Recognition of a Bacteroidota DUF177 domain by a minibinder

A phenylalanine near the end of the target chain offered its ring from a short helix, at one side of a site that also took in a second helical patch and an acidic strand edge. The target was a DUF177 domain-containing protein from Bacteroidota, and its partner was an 80-residue minibinder.

Target sequence: MSAPPGCRLSPHKRVKYRLFVSKIPPGESTWAWQVGPELLQAVGATYDIQDLAVQVSIRARREARYLRLHFHLSGWVIVPCDRGLEPIQLPIETHHEQVYSWDDHYLPPEEVEEFFTLGPREDLIDLTQSFYDYIGLAIPFKRVRPTCPDDQCPAHIKAFFPSSE

Starting binder: GAYEVTFDKDNMILIIERGNRRFILRFGRYRKYRNSPYYQLLMRLIERLQEAAEEGDNEKAEELHFLVRKAFRELKAEAQ

This is the structural model for those sequences.
């Protein structure tokens, strides 16, 4: 089932991590995904994640003026070590919140760092990039094996300025 | 769209906007950690992010925005 060369395939296989606002009931609901390495094919991956297995659950709370999503990500990633190129497996467990609102003047609670304004016709929330970003945020600044000397691994500085050419 | 970056140094509030997305970072409560390497790194990253946004370099601004988020996450973990 492959498309001919030059044919733009629908990316709906890459958008399997999604919510439709119209399908979220008022009040609380829970949504969950098992996220594997197919996530890396769906994004323009800029971090060297070789493999992953992450359970993502979202508690959604729908109110009249806003939708609040609480993310819980738990699992592991495999990343290369800068020095030895041998992969290491890192456990991850992290939480994030997002607020979506149709009201441009709505100010989210202080603890919420990320929010989005939804247009009147927007129904699709594509979670793919959020999952990738949140997984990437859970990876420690150091991605080297424990035997890497601290003073010879400026990687934590280079990781903050990844625009090397 | 273009990145819009506002940093209120008096209240330690960073606002990053692009398109319909707004990221708000409030870290005044972490002033007692100002000697932390992550706090100092966060301050340097914010400066570079402001520069990238002023230059219109969206790719660099996106990378720096991610690093700001990583640095703040580490600072929050240290504070707990």
């Amino acid at each position: 089932m492959s498309a001919p060369p030059g044919c733009r395939l629908s990316p709906h296989k890459r958008v399997k991590y999604r919510l439709f606002v119209s399908k979220i009931p008022p009040g609380e609901s829970t949504w969950a995904w098992q996220v594997g390495p197919e996530l890396l094919q769906a994004v323009g991956a800029t971090y060297d994640i070789q493999d992953l297995a992450v359970q993502v659950s979202i508690r959604a709370r729908r109110e009249a003026r806003y939708l609040r999503l609480h993310f819980h990500l738990s699992g592991w990633v495999i990343v290369p070590c800068d020095r030895g190129l041998e992969p290491i497996q890192l456990p991850i467990e992290t939480h994030h919140e997002q607020v979506y609102s149709w009201d441009d003047h709505y100010l989210p609670p202080e603890e919420v760092e990320e929010f989005f304004t939804l247009g009147p016709r927007e129904d699709l929330i594509d979670l793919t990039q959020s999952f990738y970003d949140y997984i990437g945020l859970a990876i420690p600044f150091k991605r080297v094996r424990p035997t890497c000397p601290d003073d010879q691994c400026p990687a934590h500085i280079k990781a903050f300025f990844p625009s090397s050419e | 769209g273009a990145y819009e970056v506002t940093f209120d140094k008096d209240n330690m509030i960073l606002i990053i906007e692009r398109g319909n997305r707004r990221f708000i970072l409030r870290f005044g409560r972490y002033r007692k950690y100002r000697n932390s390497p992550y706090y100092q790194l966060l301050m340097r990253l914010i400066e570079r992010l402001q520069e990238a946004a002023e230059e219109g370099d969206n790719e660099k601004a996106e990378e720096l925005h991610f690093l700001v988020r990583k640095a703040f996450r580490e600072l929050k973990a240290e504070a707990q």

All structures and binding effects described here were predicted by computation, not measured at the bench.

In the starting model, the binder's third strand and the loop before it paired backbone to backbone with target Glu113, Phe115 and Thr117. Its second helix lay across target Leu137 and reached Phe141 and Phe160, two rings also met by its first helix. Each mutant was made from the running best, initially this design, and compared with it. Replacements always refer to the binder.

1. The first mutant combined Arg44Glu, Arg48Val and Arg69Ala. Arg44 and Arg48, in the first helix, had no lasting target contact, while Arg69, in the second, formed a salt bridge with target Glu114 and leaned on Leu137. The set was disfavored by the calculation. Glu44 and Val48 reached target Phe161 and Ala69 still met Leu137, but the bridge was gone, as was binder Leu41's contact with Phe160. The new contacts apparently failed to repay these losses.

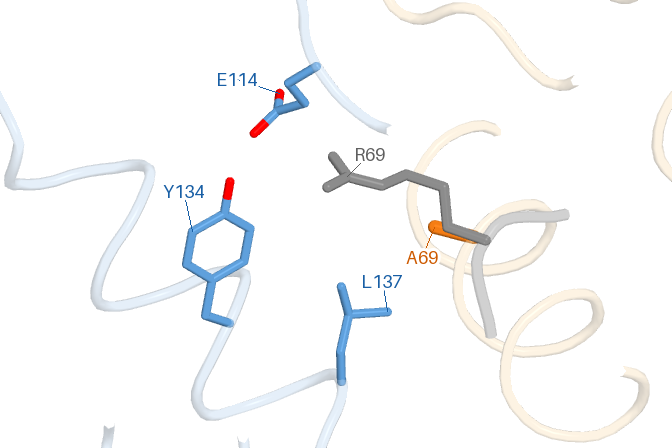
Arg69Ala near target Glu114, Tyr134 and Leu137, with the old side chain gray, the new one orange and target residues blue. Only one of the repeated predictions is pictured each time, with dashes for its possible hydrogen bonds; a bond that most other predictions lack is treated as absent in the text.

2. Arg26Glu, Leu41His and Lys70Arg came next. Arg26, on the third strand, lay against target Glu110 and hydrogen-bonded to its backbone; Leu41 touched Phe160; and Lys70, in the second helix, bonded to the backbone of Gly136 and Ile139. The combination was predicted to be very harmful, and no reliable complex emerged. Placing a carboxylate beside an acidic loop was one plausible cause, though either companion could have contributed.

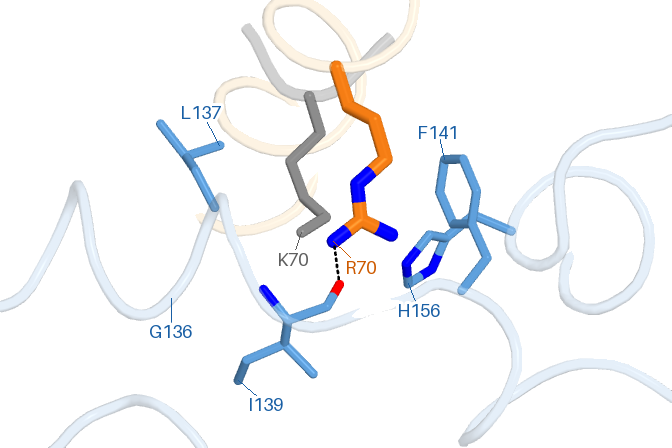
Lys70Arg beside target Gly136, Leu137 and Ile139.

3. Arg26Met was joined by Leu67Met and Glu74Asp. Arg26 held the target's Glu110 loop, while Leu67 and Glu74, along the second helix, rested on Phe160 and Phe141 respectively. The calculation strongly disfavored this mutant and left its placement uncertain. Methionine could not reproduce arginine's hydrogen bonding, and aspartate had less reach than glutamate, so several contacts may have suffered together.

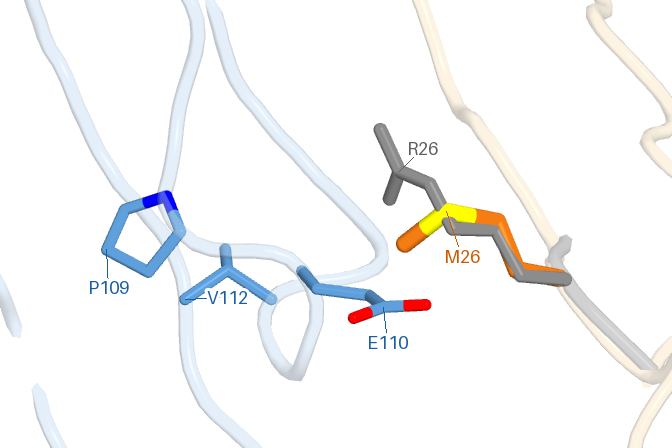
Arg26Met, laid onto the earlier design's pose, with target Pro109, Glu110 and Val112.

4. Leu45Gln, Leu67Trp and Glu74Lys altered the surface facing the target's aromatic rings. Leu45, in the first helix, grazed Phe160, Leu67 sat against it, and Glu74 touched Phe141. The predicted harm was large. Gln45 and Trp67 both met Phe160 and Lys74 met Phe141, but the binder shifted and its Tyr38 lost Phe141. The bulky indole may have forced the move.

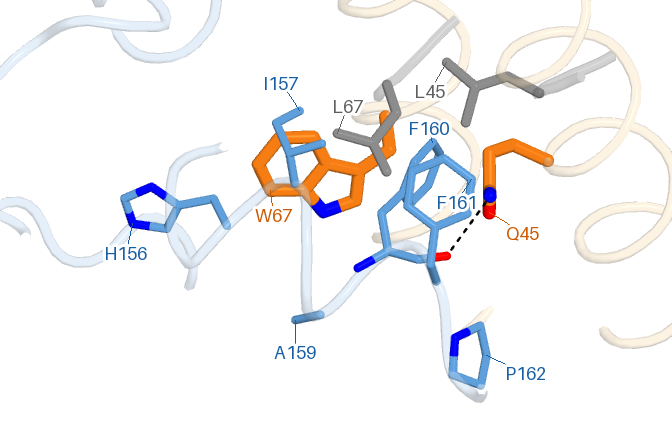
Leu67Trp and Leu45Gln near target His156, Ile157 and Phe160.

5. Leu14Ala lay in the second strand, Leu25Tyr in the third and Glu62Ala in the second helix. Of the original residues, only Leu25 approached the target, brushing Glu113. This mutant was favored by the calculation and became the running best. None of the new side chains held a lasting target contact, and binder Phe23 lost its contact with Glu113, so the changes at these positions did not explain the gain.

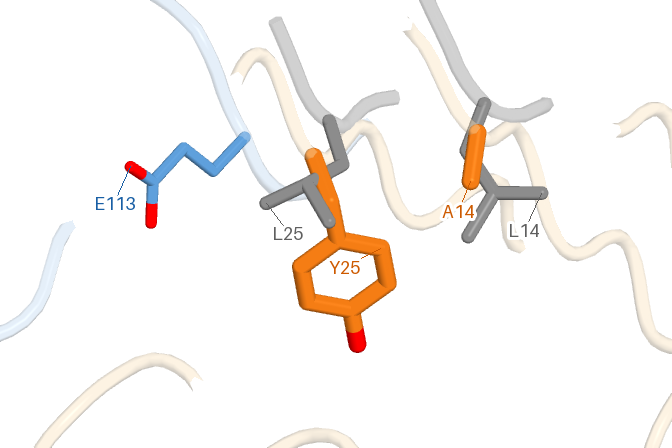
Leu25Tyr and Leu14Ala, with target Glu113.

6. Asn20Ser and Arg26Lys flanked the paired stretch of strand. Asn20, in the preceding loop, hydrogen-bonded to the backbone of target Thr117, and Arg26 to that of Glu110. Together the replacements were predicted to be very harmful. Ser20 only skimmed Thr117 and Glu122, and Lys26 made no persistent contact. Both ends of the pairing seemed to have loosened, and positive charge alone had not preserved the contact at position 26.

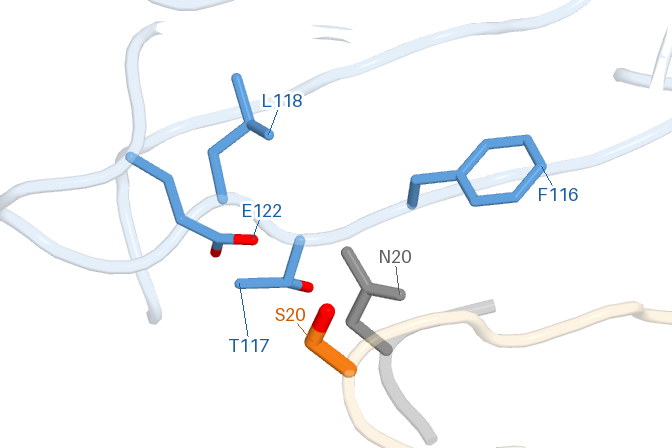
Asn20Ser beside target Phe116, Thr117 and Glu122.

7. In the mutant carrying Phe23His and Leu64Val, the original strand phenylalanine lay against target Glu114 and the helical leucine just reached His156. The calculation disfavored the pair. His23 added a hydrogen bond to Glu114, Val64 remained marginal, and binder Arg73 gained a contact with His96, but binder Lys76 lost its salt bridge to Glu113. That loss may have outweighed the additions.

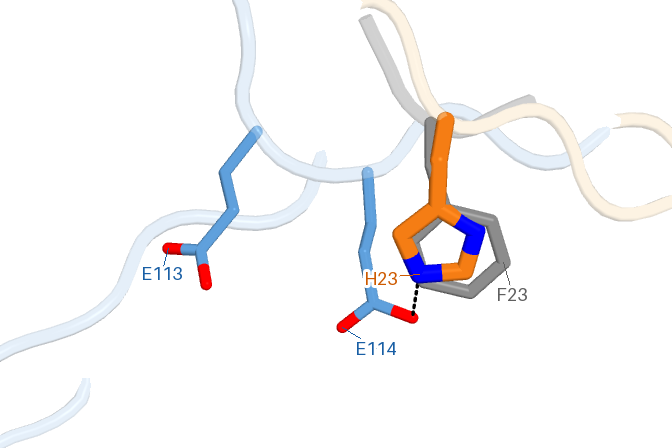
Phe23His with target Glu113 and Glu114.

8. Arg26Glu returned with Lys60Leu and Arg69Lys. Arg26 gripped the target's Glu110 loop, Lys60 in the second helix had no regular partner, and Arg69 now bridged both Glu114 and Asp133. The mutant was heavily disfavored by the calculation, which found no dependable binding arrangement. Charge reversal beside Glu110 was again suspect, as was the loss of a guanidinium group able to span neighboring carboxylates.

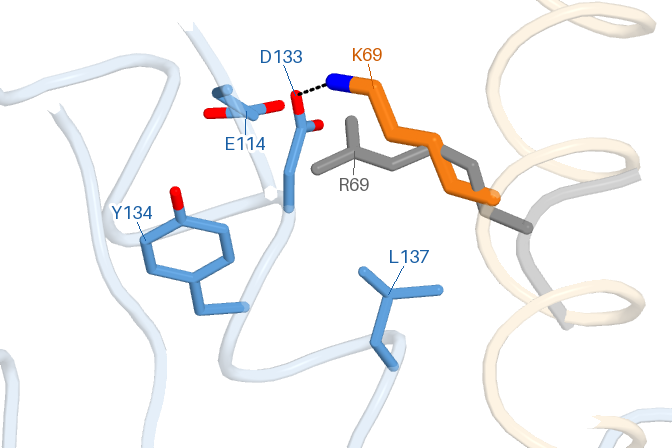
Arg69Lys among target Glu114, Asp133 and Leu137.

9. Arg22Met changed a strand residue that paired with the backbone of target Phe115 and lay against that residue; Lys76Arg changed the second helix's salt-bridge partner for Glu113. The pair was predicted to be harmless, without a clear gain, and was not carried forward. The new residues kept those interactions, and binder Arg73 picked up His96. Position 22 evidently needed no charge, and either base seemed to serve at 76.

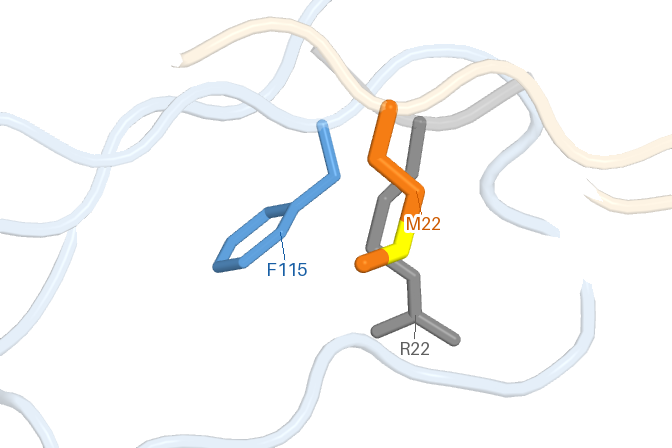
Arg22Met against target Phe115.

10. Arg73Ser and Glu74Gly shortened neighbors in the second helix. Arg73 hydrogen-bonded to target Thr94 and lay on Leu137, and Glu74 touched Phe141. A large penalty was predicted. Neither new residue maintained contact with the target. Long polar side chains also supply nonpolar surface, which was removed here, and glycine may additionally have destabilized the helix.

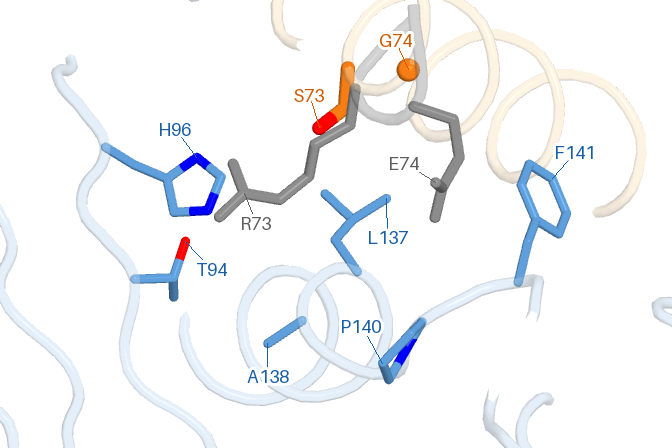
Arg73Ser and Glu74Gly facing target Thr94, Leu137 and Phe141.

11. Phe66Trp accompanied Arg69Lys. Phe66, in the second helix, nestled against target Tyr47, Gly136 and Leu137, and Arg69 bridged Glu114 and Asp133. This mutant was strongly disfavored by the calculation. Trp66 hydrogen-bonded to Tyr47 and reached Val144 but left Gly136 and Leu137, while Lys69 kept Asp133 and Leu137 but lost Glu114. The larger ring probably fitted less well over the glycine, although its effect could not be separated from the lost bridge.

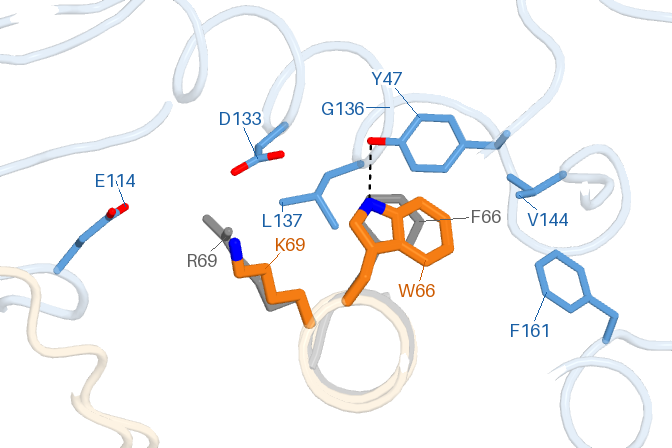
Phe66Trp and Arg69Lys with target Tyr47, Glu114, Asp133, Gly136 and Leu137.

12. Arg21Leu and Glu63His each replaced a charged residue. Arg21, on the third strand, bridged target Glu114 and covered Phe116; Glu63, in the second helix, hydrogen-bonded to His156. The calculation was essentially indifferent, and the running best stood. Leu21 kept only Phe116, His63 had no lasting partner, and binder Lys70 lost a backbone bond to Leu137. New contacts from the first helix to target Phe160 and Phe161 may have compensated.

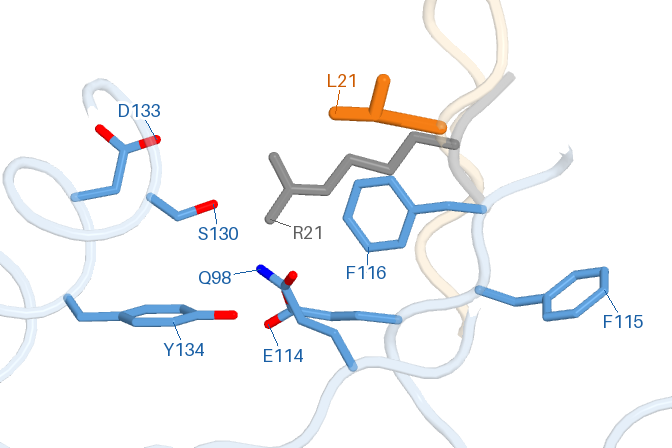
Arg21Leu near target Glu114 and Phe116.

13. Leu67Tyr and Arg69Tyr put aromatic rings on the second helix, where Leu67 touched target Phe141 and Phe160 and Arg69 joined Glu114 and Asp133. They were predicted to be severely harmful, with no trustworthy model of the complex. Tyrosine could not form the salt bridges at 69 and may have fitted poorly in leucine's place at 67.

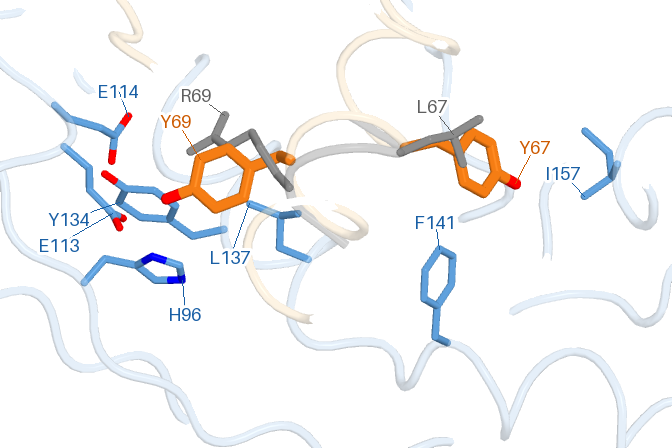
Leu67Tyr and Arg69Tyr amid target Glu114, Leu137, Phe141 and Ile157.

14. Arg22Ile and Ile24Arg exchanged side chains along the third strand. Arg22 paired with and lay against target Phe115, while Ile24 contributed only backbone pairing with Glu113. The exchange was favored by the calculation and became the running best. Both pairings survived, Ile22 still covered Phe115, and Arg24 added hydrogen bonds to the backbone of Pro109 and Val112. These bonds were a likely source of the gain, though isoleucine's preference for strands could also have helped.

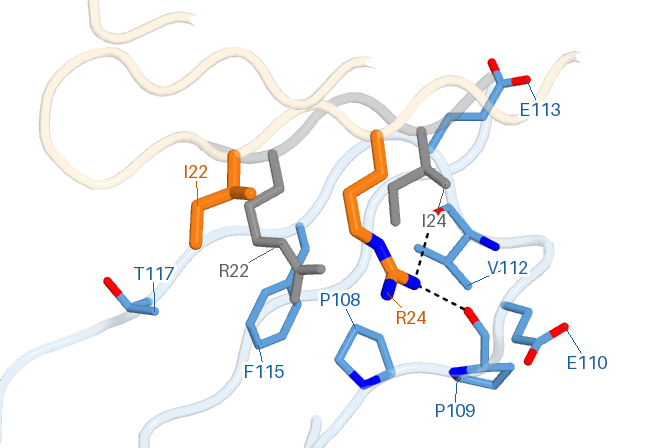
Ile24Arg and Arg22Ile along target Pro109, Val112, Glu113 and Phe115.

15. Phe23Met was paired with Arg73Lys. Phe23 rested on target Glu114, and Arg73 hydrogen-bonded to Thr94 and the backbone of Leu137. The mutant was predicted to be helpful and became the running best. Met23 kept Glu114, whereas Lys73 only brushed Thr94, Leu137 and Ala138; elsewhere, binder Arg21 settled against Glu114 and Leu64 against His156. Slimmer side chains may have allowed a closer fit, and Arg73's hydrogen bonds appeared dispensable.

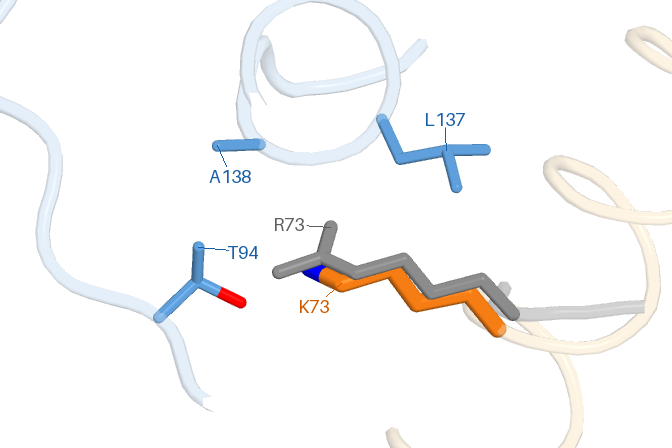
Arg73Lys near target Thr94, Leu137 and Ala138.

16. Leu64Lys, Leu67Val and Arg69Leu all fell in the second helix. Leu64 touched target His156, Leu67 met Ile157 and Phe160, and Arg69 bridged Glu114 beside Leu137. The calculation disfavored them by a wide margin and could not place the binder with confidence. Losing nonpolar packing and a salt bridge at once probably undermined this face.

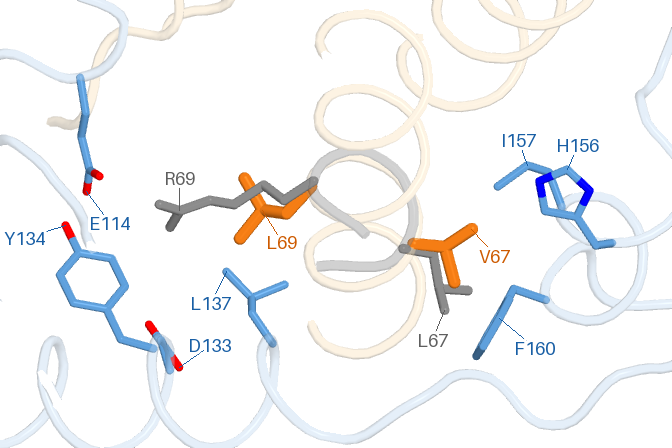
Leu67Val and Arg69Leu with target Glu114, Leu137, Ile157 and Phe160.

The best design overall was mutant 15, carrying Leu14Ala, Arg22Ile, Phe23Met, Ile24Arg, Leu25Tyr, Glu62Ala and Arg73Lys. It was predicted to be far better than the start, with a confidently modelled interface.

Final binder: GAYEVTFDKDNMIAIIERGNRIMRYRFGRYRKYRNSPYYQLLMRLIERLQEAAEEGDNEKAAELHFLVRKAFKELKAEAQ

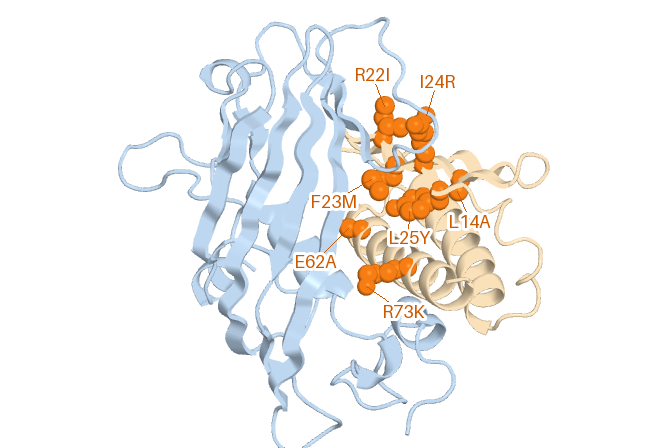
The whole final complex, with the target pale blue, the binder pale orange and side chains that differ from the start as orange spheres.

The predictions favored a binder that paired a strand with target residues 113 to 117 and secured both ends, through Asn20 at Thr117 and through Arg24 and Arg26 at the backbone of the acidic loop. Between them, nonpolar Ile22 suited target Phe115 and Met23 lay well against Glu114. The target's glutamates were matched by bases: Arg69 and the apparently more expendable Arg21 at Glu114, and lysine or arginine at 76 for Glu113.

On the helical face, the calculations favored Phe66 over target Gly136 and Leu137, Lys70 bonded to the adjacent backbone, and Leu67, supported by Leu41 and Leu45, against Phe160. Binder Tyr38 and Glu74 covered Phe141, while Glu63 and Leu64 met His156. The changes to avoid were larger rings at 66 or 67, very small residues at 73 and 74, and loss of arginine at 26 or 69. Every mutant that altered 26, 67, 69 or 74 was disfavored, but each carried other replacements too, so no single position's share was established.